# A helical minibinder against a DUF2268 domain-containing protein

The starting design was an 81-residue minibinder that laid its first two helices against a DUF2268 domain-containing protein from Pseudomonadaceae. Every structure and binding outcome described here was computed, not measured.

Target sequence: MQYLQLDCPQLQRLLLGTLLCMSSLPTSRRAADAVGPFAIPPRLHTLIWDDYLAFQPDLASKVRGLASQHCFLTDPHAELGYNLGYAAAIAWLVYQRQHMLPKAGASLASLARIWEASYPHRGGHAEDFRRAWRSN

Starting binder sequence: SLKEVLKTLIKGYKDDNDDSPEAQKRLKNNLSDLFSLIKANGFSGEKLFEEFLKILKDSGLSDDAKEFIIEIFLIVWKALQ

Modelled complex:
Amino acid sequence: MQYLQLDCPQLQRLLLGTLLCMSSLPTSRRAADAVGPFAIPPRLHTLIWDDYLAFQPDLASKVRGLASQHCFLTDPHAELGYNLGYAAAIAWLVYQRQHMLPKAGASLASLARIWEASYPHRGGHAEDFRRAWRSN
Amino acid sequence: SLKEVLKTLIKGYKDDNDDSPEAQKRLKNNLSDLFSLIKANGFSGEKLFEEFLKILKDSGLSDDAKEFIIEIFLIVWKALQ
């Protein structure tokens, strides 16, 4: 996470809560084609690269550097399934491209509302995020 | 949940060619990234290690593979302390 300067505590809490929540949601509450423990849909993964990172070459180079060269060339969506650092970076960009990053001192309830409003789930609620956090 | 995340990482290692340098590096990096996320949030390393051992016991991996994975876990955890 330090490689991308993602060491803000509240961002790390948001990403951890996202990981815990998405890994515990039933499949009916996630996109059917979502990939990996962050449950990122391939359409959104492609959109982040084509419509966001394509216009930020320094950031794109850093994010690409997290992925393996071999696996990324053969199946870039598969990287979301077995490269936790890369998947976390893409999950961060889900929030960043929407300008939904947490402020310093954000409460767990505020982080849960950010997840509910901006992360790809199907009928998820802020309480799902809070419950996932408390269960760990 | 942390348990489901650990299951996913161990399953990924098992599904790879599990003695390959690539599979070992991937598991090491994944555990390092996971521990970096949990370190600042007060999660117990001992509780996490106990859950990790339970998942390994049920994994179907060889005893040699399990011992190696335990070593990786401990090395990565120690390096992040």

On the binder, Leu2, Val5, Ile38, Asn41 and Phe43 covered a largely hydrophobic patch formed by target Leu16, Leu19, Leu20, Trp133 and Asn136. Binder Arg26, Asn30, Asp33 and Leu34, all on helix 2, met a second patch running from target Tyr82 to Gly85. Below, target residues are always identified as such, and all others belong to the binder. Each design was made from the best one so far, called the parent.

## The two contact helices

The first design combined Leu2Ile, Glu4Asp and Ile75Glu, and was predicted to bind about as tightly as its parent. On helix 1, Ile2 kept the contacts with target Leu20 and Asn136, while the shorter Asp4 only grazed target Ser23 and Ser24. Position 75, on helix 4, lay outside the interface. The changes were not kept.

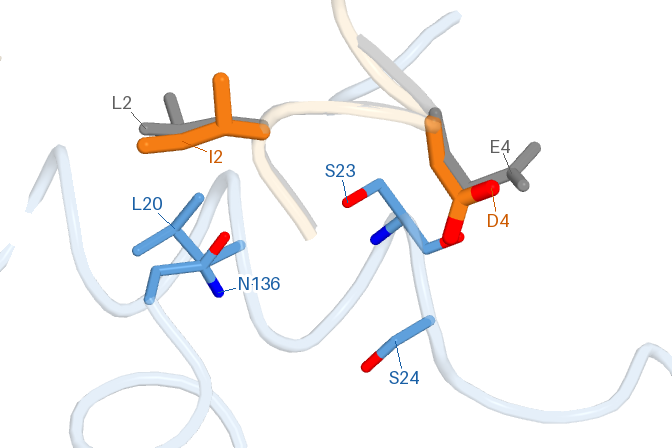
Leu2Ile and Glu4Asp beside target Leu20, Ser23, Ser24 and Asn136, with old side chains gray, new ones orange and target residues blue. Only one of the repeated predictions is pictured each time, with dashes for its possible hydrogen bonds; the discussion ignores those that don't recur across predictions.

With Arg26Gln, Asp33Leu and Leu34Phe on helix 2, the modelled interaction was reinforced. Gln26 kept the contact with target Tyr82 and added target Asn83. Leu33 gave up a hydrogen bond to the backbone of target Gly85 and rested on target Leu84. Phe34 reached target Leu19 in place of target Leu84, which Leu9 now touched. Fuller burial of these leucines may explain the gain, although no change was isolated. This design became the parent.

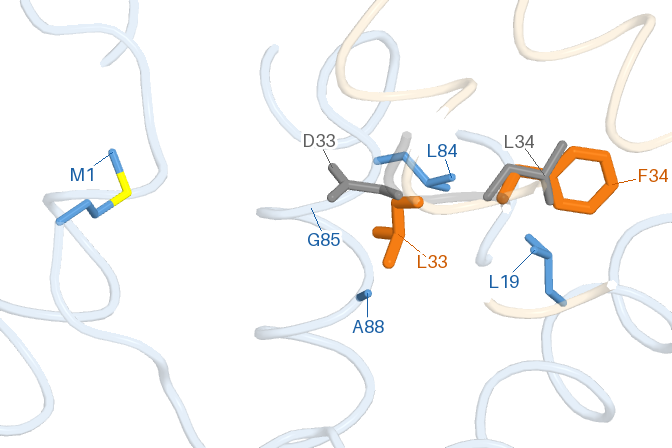
Asp33Leu and Leu34Phe with target Leu19, Leu84 and Gly85.

Judged against that parent, the design with Leu2Ile, Thr8Arg and Trp77Tyr had a predicted hold that was neither firmer nor looser. Arg8 on helix 1 added target Ser23 to the existing contact with target Pro37, but brought its positive charge near target Arg30. Ile2 left target Leu20 as Val5 picked it up, and position 77 on helix 4 made no lasting contact. Gains and losses may have cancelled, and the parent stayed.

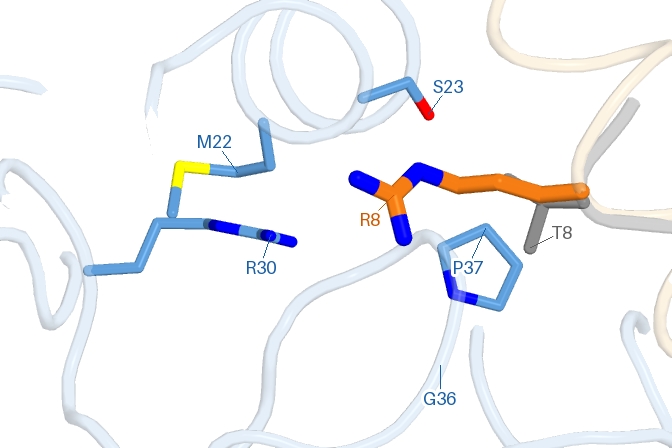
Thr8Arg with target Ser23, Arg30 and Pro37.

## The ends of helix 1

Once Asp16Met was present, the binder's computed hold tightened. Both side chains lay against target Tyr82, so the difference was probably one of chemistry. A carboxylate is costly to strip of water, whereas methionine's flexible, sulfur-containing chain sits comfortably on an aromatic ring. This single change was carried forward.

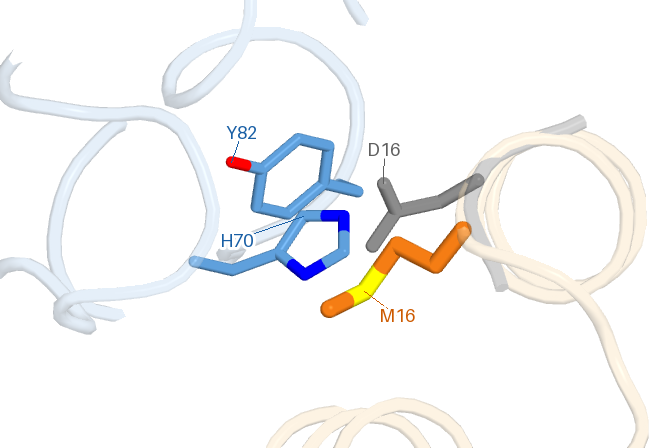
Asp16Met with target His70 and Tyr82.

When the binder acquired Leu2Ile and Asn29Glu, the complex was predicted to be more stable. Ile2 kept its packing and backbone hydrogen bond with target Asn136 but lost target Leu20, and position 29 on helix 2 had no persistent contact before or after. These contacts did not explain the gain. Both changes passed into the new parent.

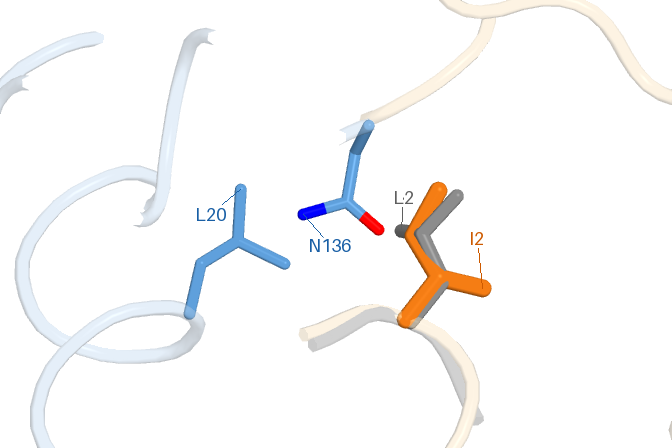
Leu2Ile with target Leu20 and Asn136.

## Around the target's leucines

Val5Ser, Gln26Thr and Asn41Lys were predicted to leave the binder holding far less tightly. No reliable pose emerged, so only the old contacts could be read. Val5 had covered target Leu19 and Leu20, Gln26 had hydrogen-bonded to target Asn83, and Asn41 had leaned on target Leu16 and Trp133. A small polar serine would cover leucines poorly, and threonine might not reach as far as glutamine. The design was dropped.

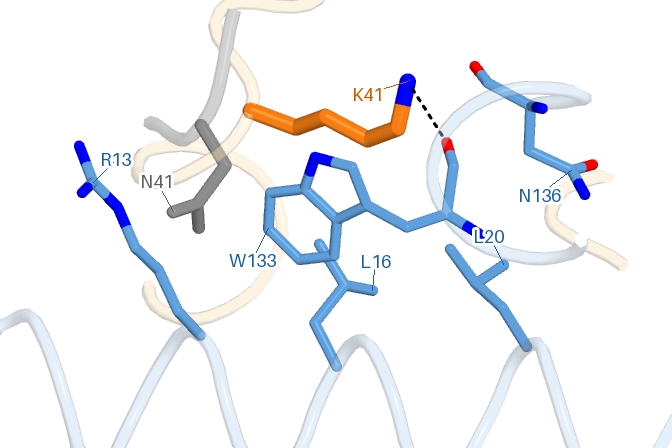
Asn41Lys with target Arg13, Leu16, Trp133 and Asn136.

With Leu33Ser, Asn41Lys and Phe43Met, the strength of the modelled interaction was essentially undisturbed. Ser33 still touched target Leu84. In the loop after helix 2, Met43 only brushed target Asn136, whereas phenylalanine had also covered target Leu16, Leu20 and Trp133. Elsewhere, Met16 left target Tyr82. New contacts may have compensated: Lys41 hydrogen-bonded to the backbone of target Trp133, and Ala40 met target Gln12 and Arg13. The parent stayed, but the result suggested that Lys41 alone had not caused the preceding loss.

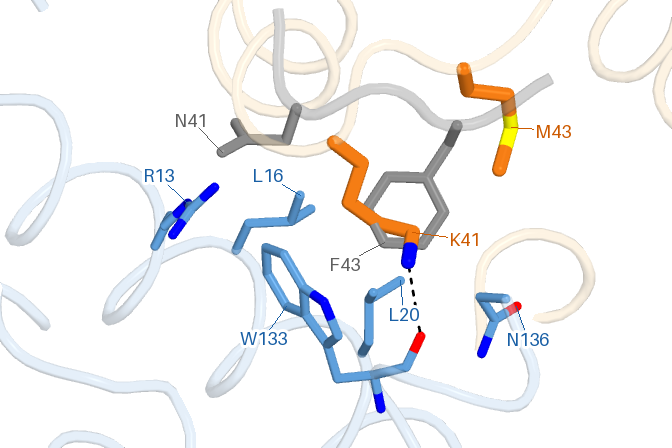
Asn41Lys and Phe43Met with target Leu16, Leu20, Trp133 and Asn136.

Compared with the parent, the design carrying Leu9Phe, Phe34Tyr and Leu37Lys had a far looser predicted hold. It could not be placed on the target with confidence. In the parent, Leu9 had touched target Leu84, Phe34 target Leu19, and Leu37 target Gln12 and Leu16. Extra bulk, a hydroxyl or a charge could each have upset this mostly nonpolar packing, and their effects could not be separated. None was kept.

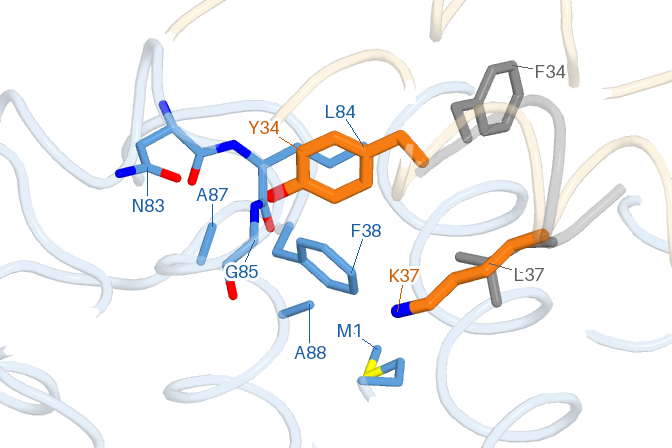
Phe34Tyr and Leu37Lys, laid onto the parent's pose, with target Met1, Phe38, Asn83 and Leu84.

## Helix 1 and the target's serines

With Thr8Lys, Ile38Leu and Gly45Leu in place, the predicted hold tightened. Lys8 reached target Ser23 as well as target Pro37, despite the like charge of target Arg30 nearby. Leu38 on helix 2 stayed on target Leu16, loop position 45 remained out of contact, and Met16 gained target His70. Arginine at position 8 had made the same contacts in a design that gained nothing, so lysine's new contact was not a sufficient explanation. All three changes were carried forward.

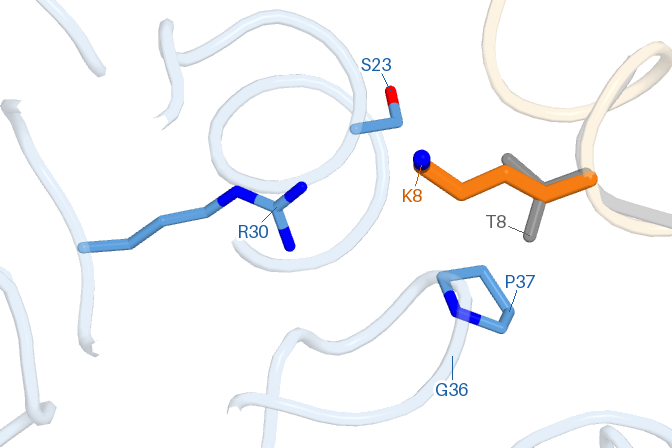
Thr8Lys with target Ser23, Arg30 and Pro37.

After the binder took on Glu4Asp and Leu9Ile, the modelled complex was about as stable as before. Asp4 touched target Ser24 as well as target Ser23, while Ile9 drew back to the edge of target Leu84. Ser1 lost a hydrogen bond to target Ser24, and Phe43 lost contact with target Leu20. The interface apparently absorbed these conservative changes, and the parent was retained.

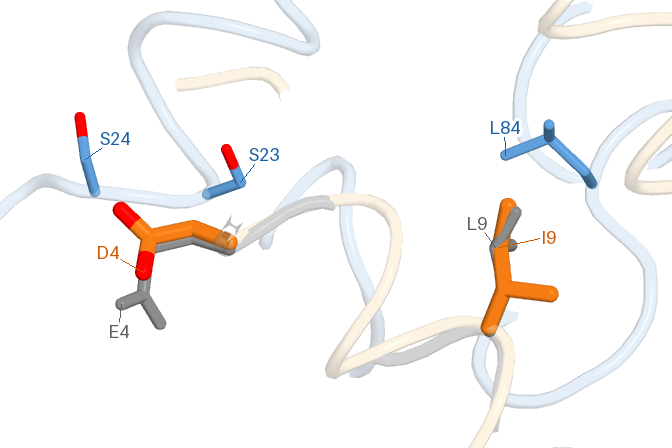
Glu4Asp and Leu9Ile with target Ser23, Ser24 and Leu84.

Glu4Asp paired with Asp58Gly was expected to leave binding about as tight as the parent's. Asp4 again met target Ser23 and Ser24, and Ser1 lost its hydrogen bond to the former. Position 58 on helix 3 did not engage the target. The length of the acidic side chain at position 4 seemed to matter little, and neither change was adopted.

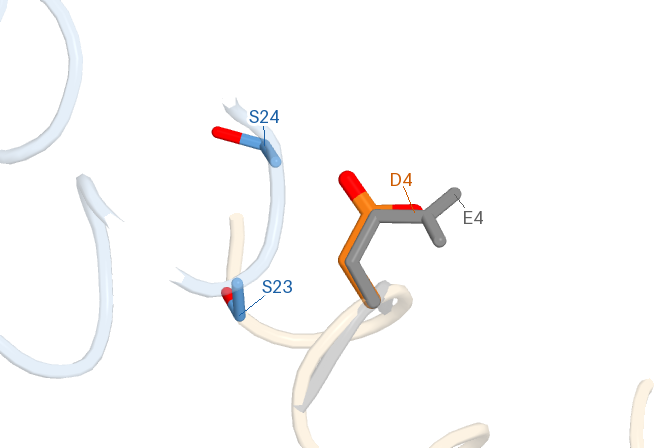
Glu4Asp with target Ser23 and Ser24.

## The polar residues of helix 2

Owing to Asn30Met and Asn41Glu, the predicted interaction was severely undermined. Asn30 had hydrogen-bonded to the backbone of target Tyr82 and Leu84. Methionine lay against target Asn83 and Leu84 but could not replace those bonds. Glu41 kept the old packing and added a salt bridge to target Arg13, yet Val5, Met16 and Gln26 each lost a contact. Removal of the amide anchor at position 30 was a plausible cause, although a charge beside target Leu16 and Trp133 may also have been costly. The parent stayed.

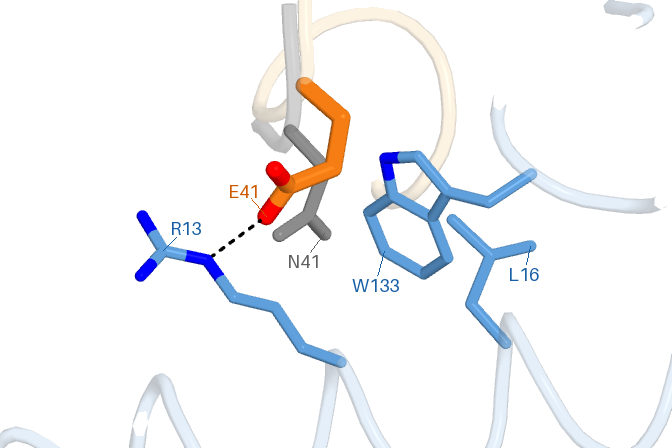
Asn41Glu with target Arg13, Leu16 and Trp133.

Set against the parent, the Ser36Asn design had a computed hold that was neither firmer nor looser. Although it lay on a contact helix, position 36 did not steadily touch the target with either side chain, which probably explained the indifference. Serine was retained.

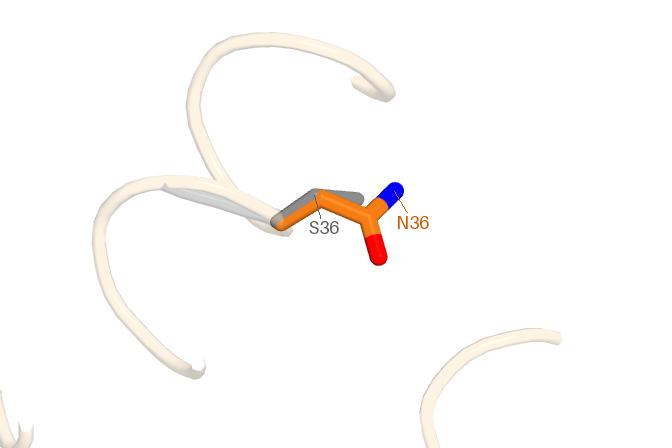
Ser36Asn, with no target residue near enough to be drawn.

## Nonpolar contacts and the outer surface

When Ile2Met, Met16Leu and Phe43Leu were present, the modelled hold loosened. Met2 preserved the contacts with target Asn136. Binder Leu16 kept target Tyr82 but no longer reached target His70, and Leu43 kept target Trp133 and Asn136 while losing target Leu16 and Leu20. Reduced coverage of both patches may have been responsible. Similar losses had been tolerated in the Phe43Met design, but there new contacts had accompanied them. These changes were discarded.

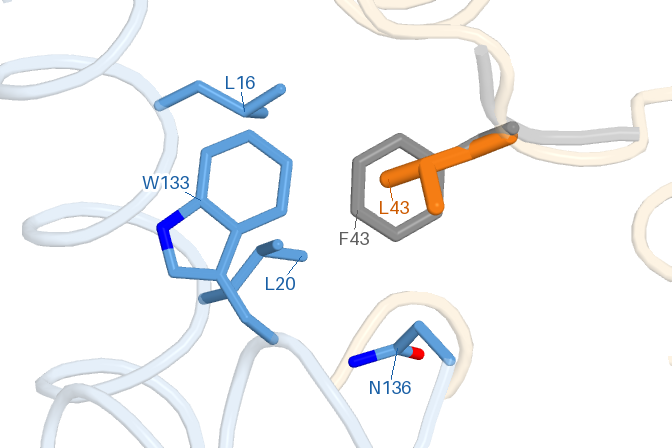
Phe43Leu with target Leu16, Leu20, Trp133 and Asn136.

Once the binder acquired Asp15Tyr and Phe34Asn, the complex was predicted to be far less stable, and no dependable pose was found. Asp15 on helix 1 had made no lasting contact, whereas Phe34 in this parent spanned target Leu16, Leu19 and Leu20. Exchanging that ring for a small polar amide was the likelier cause, though it was not tested alone. The design was set aside.

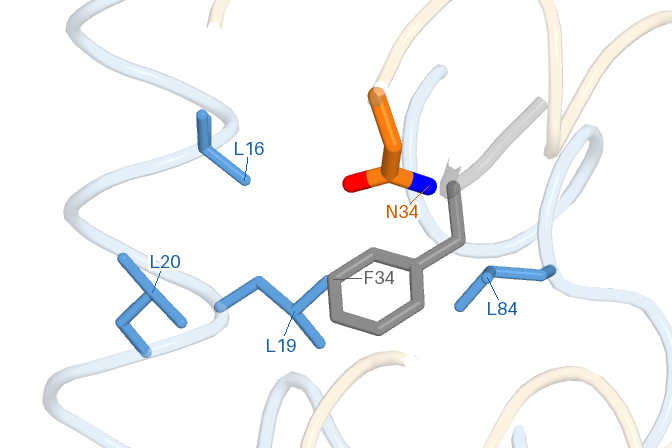
Phe34Asn with target Leu16, Leu19, Leu20 and Leu84.

Ile75Glu on its own was predicted to leave the binder attached about as tightly as before. Neither side chain engaged the target from helix 4, consistent with the first design, and the change was not kept.

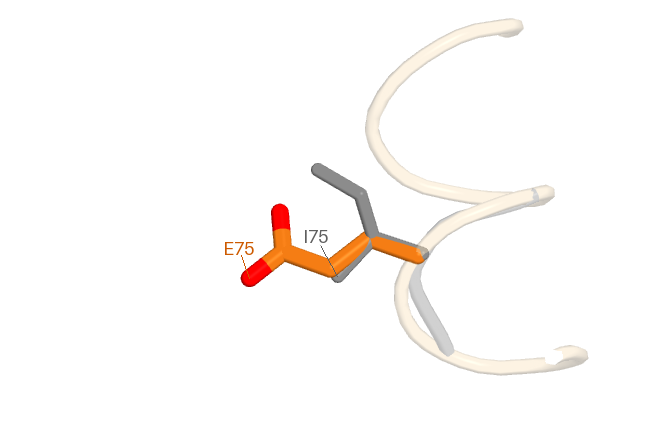
Ile75Glu, with no target residue near enough to be drawn.

## The whole interface

The best design was the one that introduced Thr8Lys, Ile38Leu and Gly45Leu, having inherited Leu2Ile, Asp16Met, Arg26Gln, Asn29Glu, Asp33Leu and Leu34Phe. Its interface was modelled with confidence, and its predicted binding was far better than that of the starting design.

Final binder sequence: SIKEVLKKLIKGYKDMNDDSPEAQKQLKENLSLFFSLLKANGFSLEKLFEEFLKILKDSGLSDDAKEFIIEIFLIVWKALQ

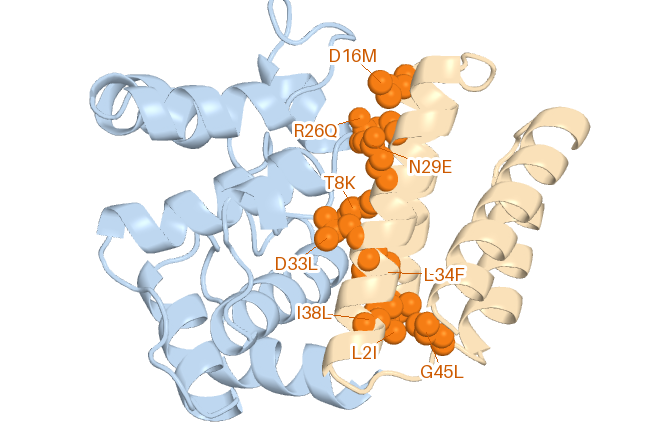
The final complex, with the target pale blue, the binder pale orange and side chains that differ from the start shown as orange spheres.

The predictions favored nonpolar cover for target Leu16, Leu19 and Leu20, supplied by phenylalanines at binder positions 34 and 43 and aliphatic side chains at 5, 37 and 38. At the second patch they favored mixed chemistry: methionine at 16 against target His70 and Tyr82, glutamine at 26 bonded to target Asn83, asparagine at 30 bonded to the target backbone, and leucines at 9 and 33 on target Leu84. Only the benefit of Met16 over aspartate was isolated, and the other preferences were inferred from grouped changes.

The models tolerated the substitutions tried at positions 4, 36, 58, 75 and 77, as well as designs containing Ile9 or Ser33. They disfavored designs that put polar or charged groups at 5, 34 or 37, removed the amides at 30 and 41 together, or gave up packing at 16 and 43 without gaining contacts elsewhere. A new salt bridge did not rescue predicted binding in a design that had lost its hydrogen bonds from position 30 to the target backbone.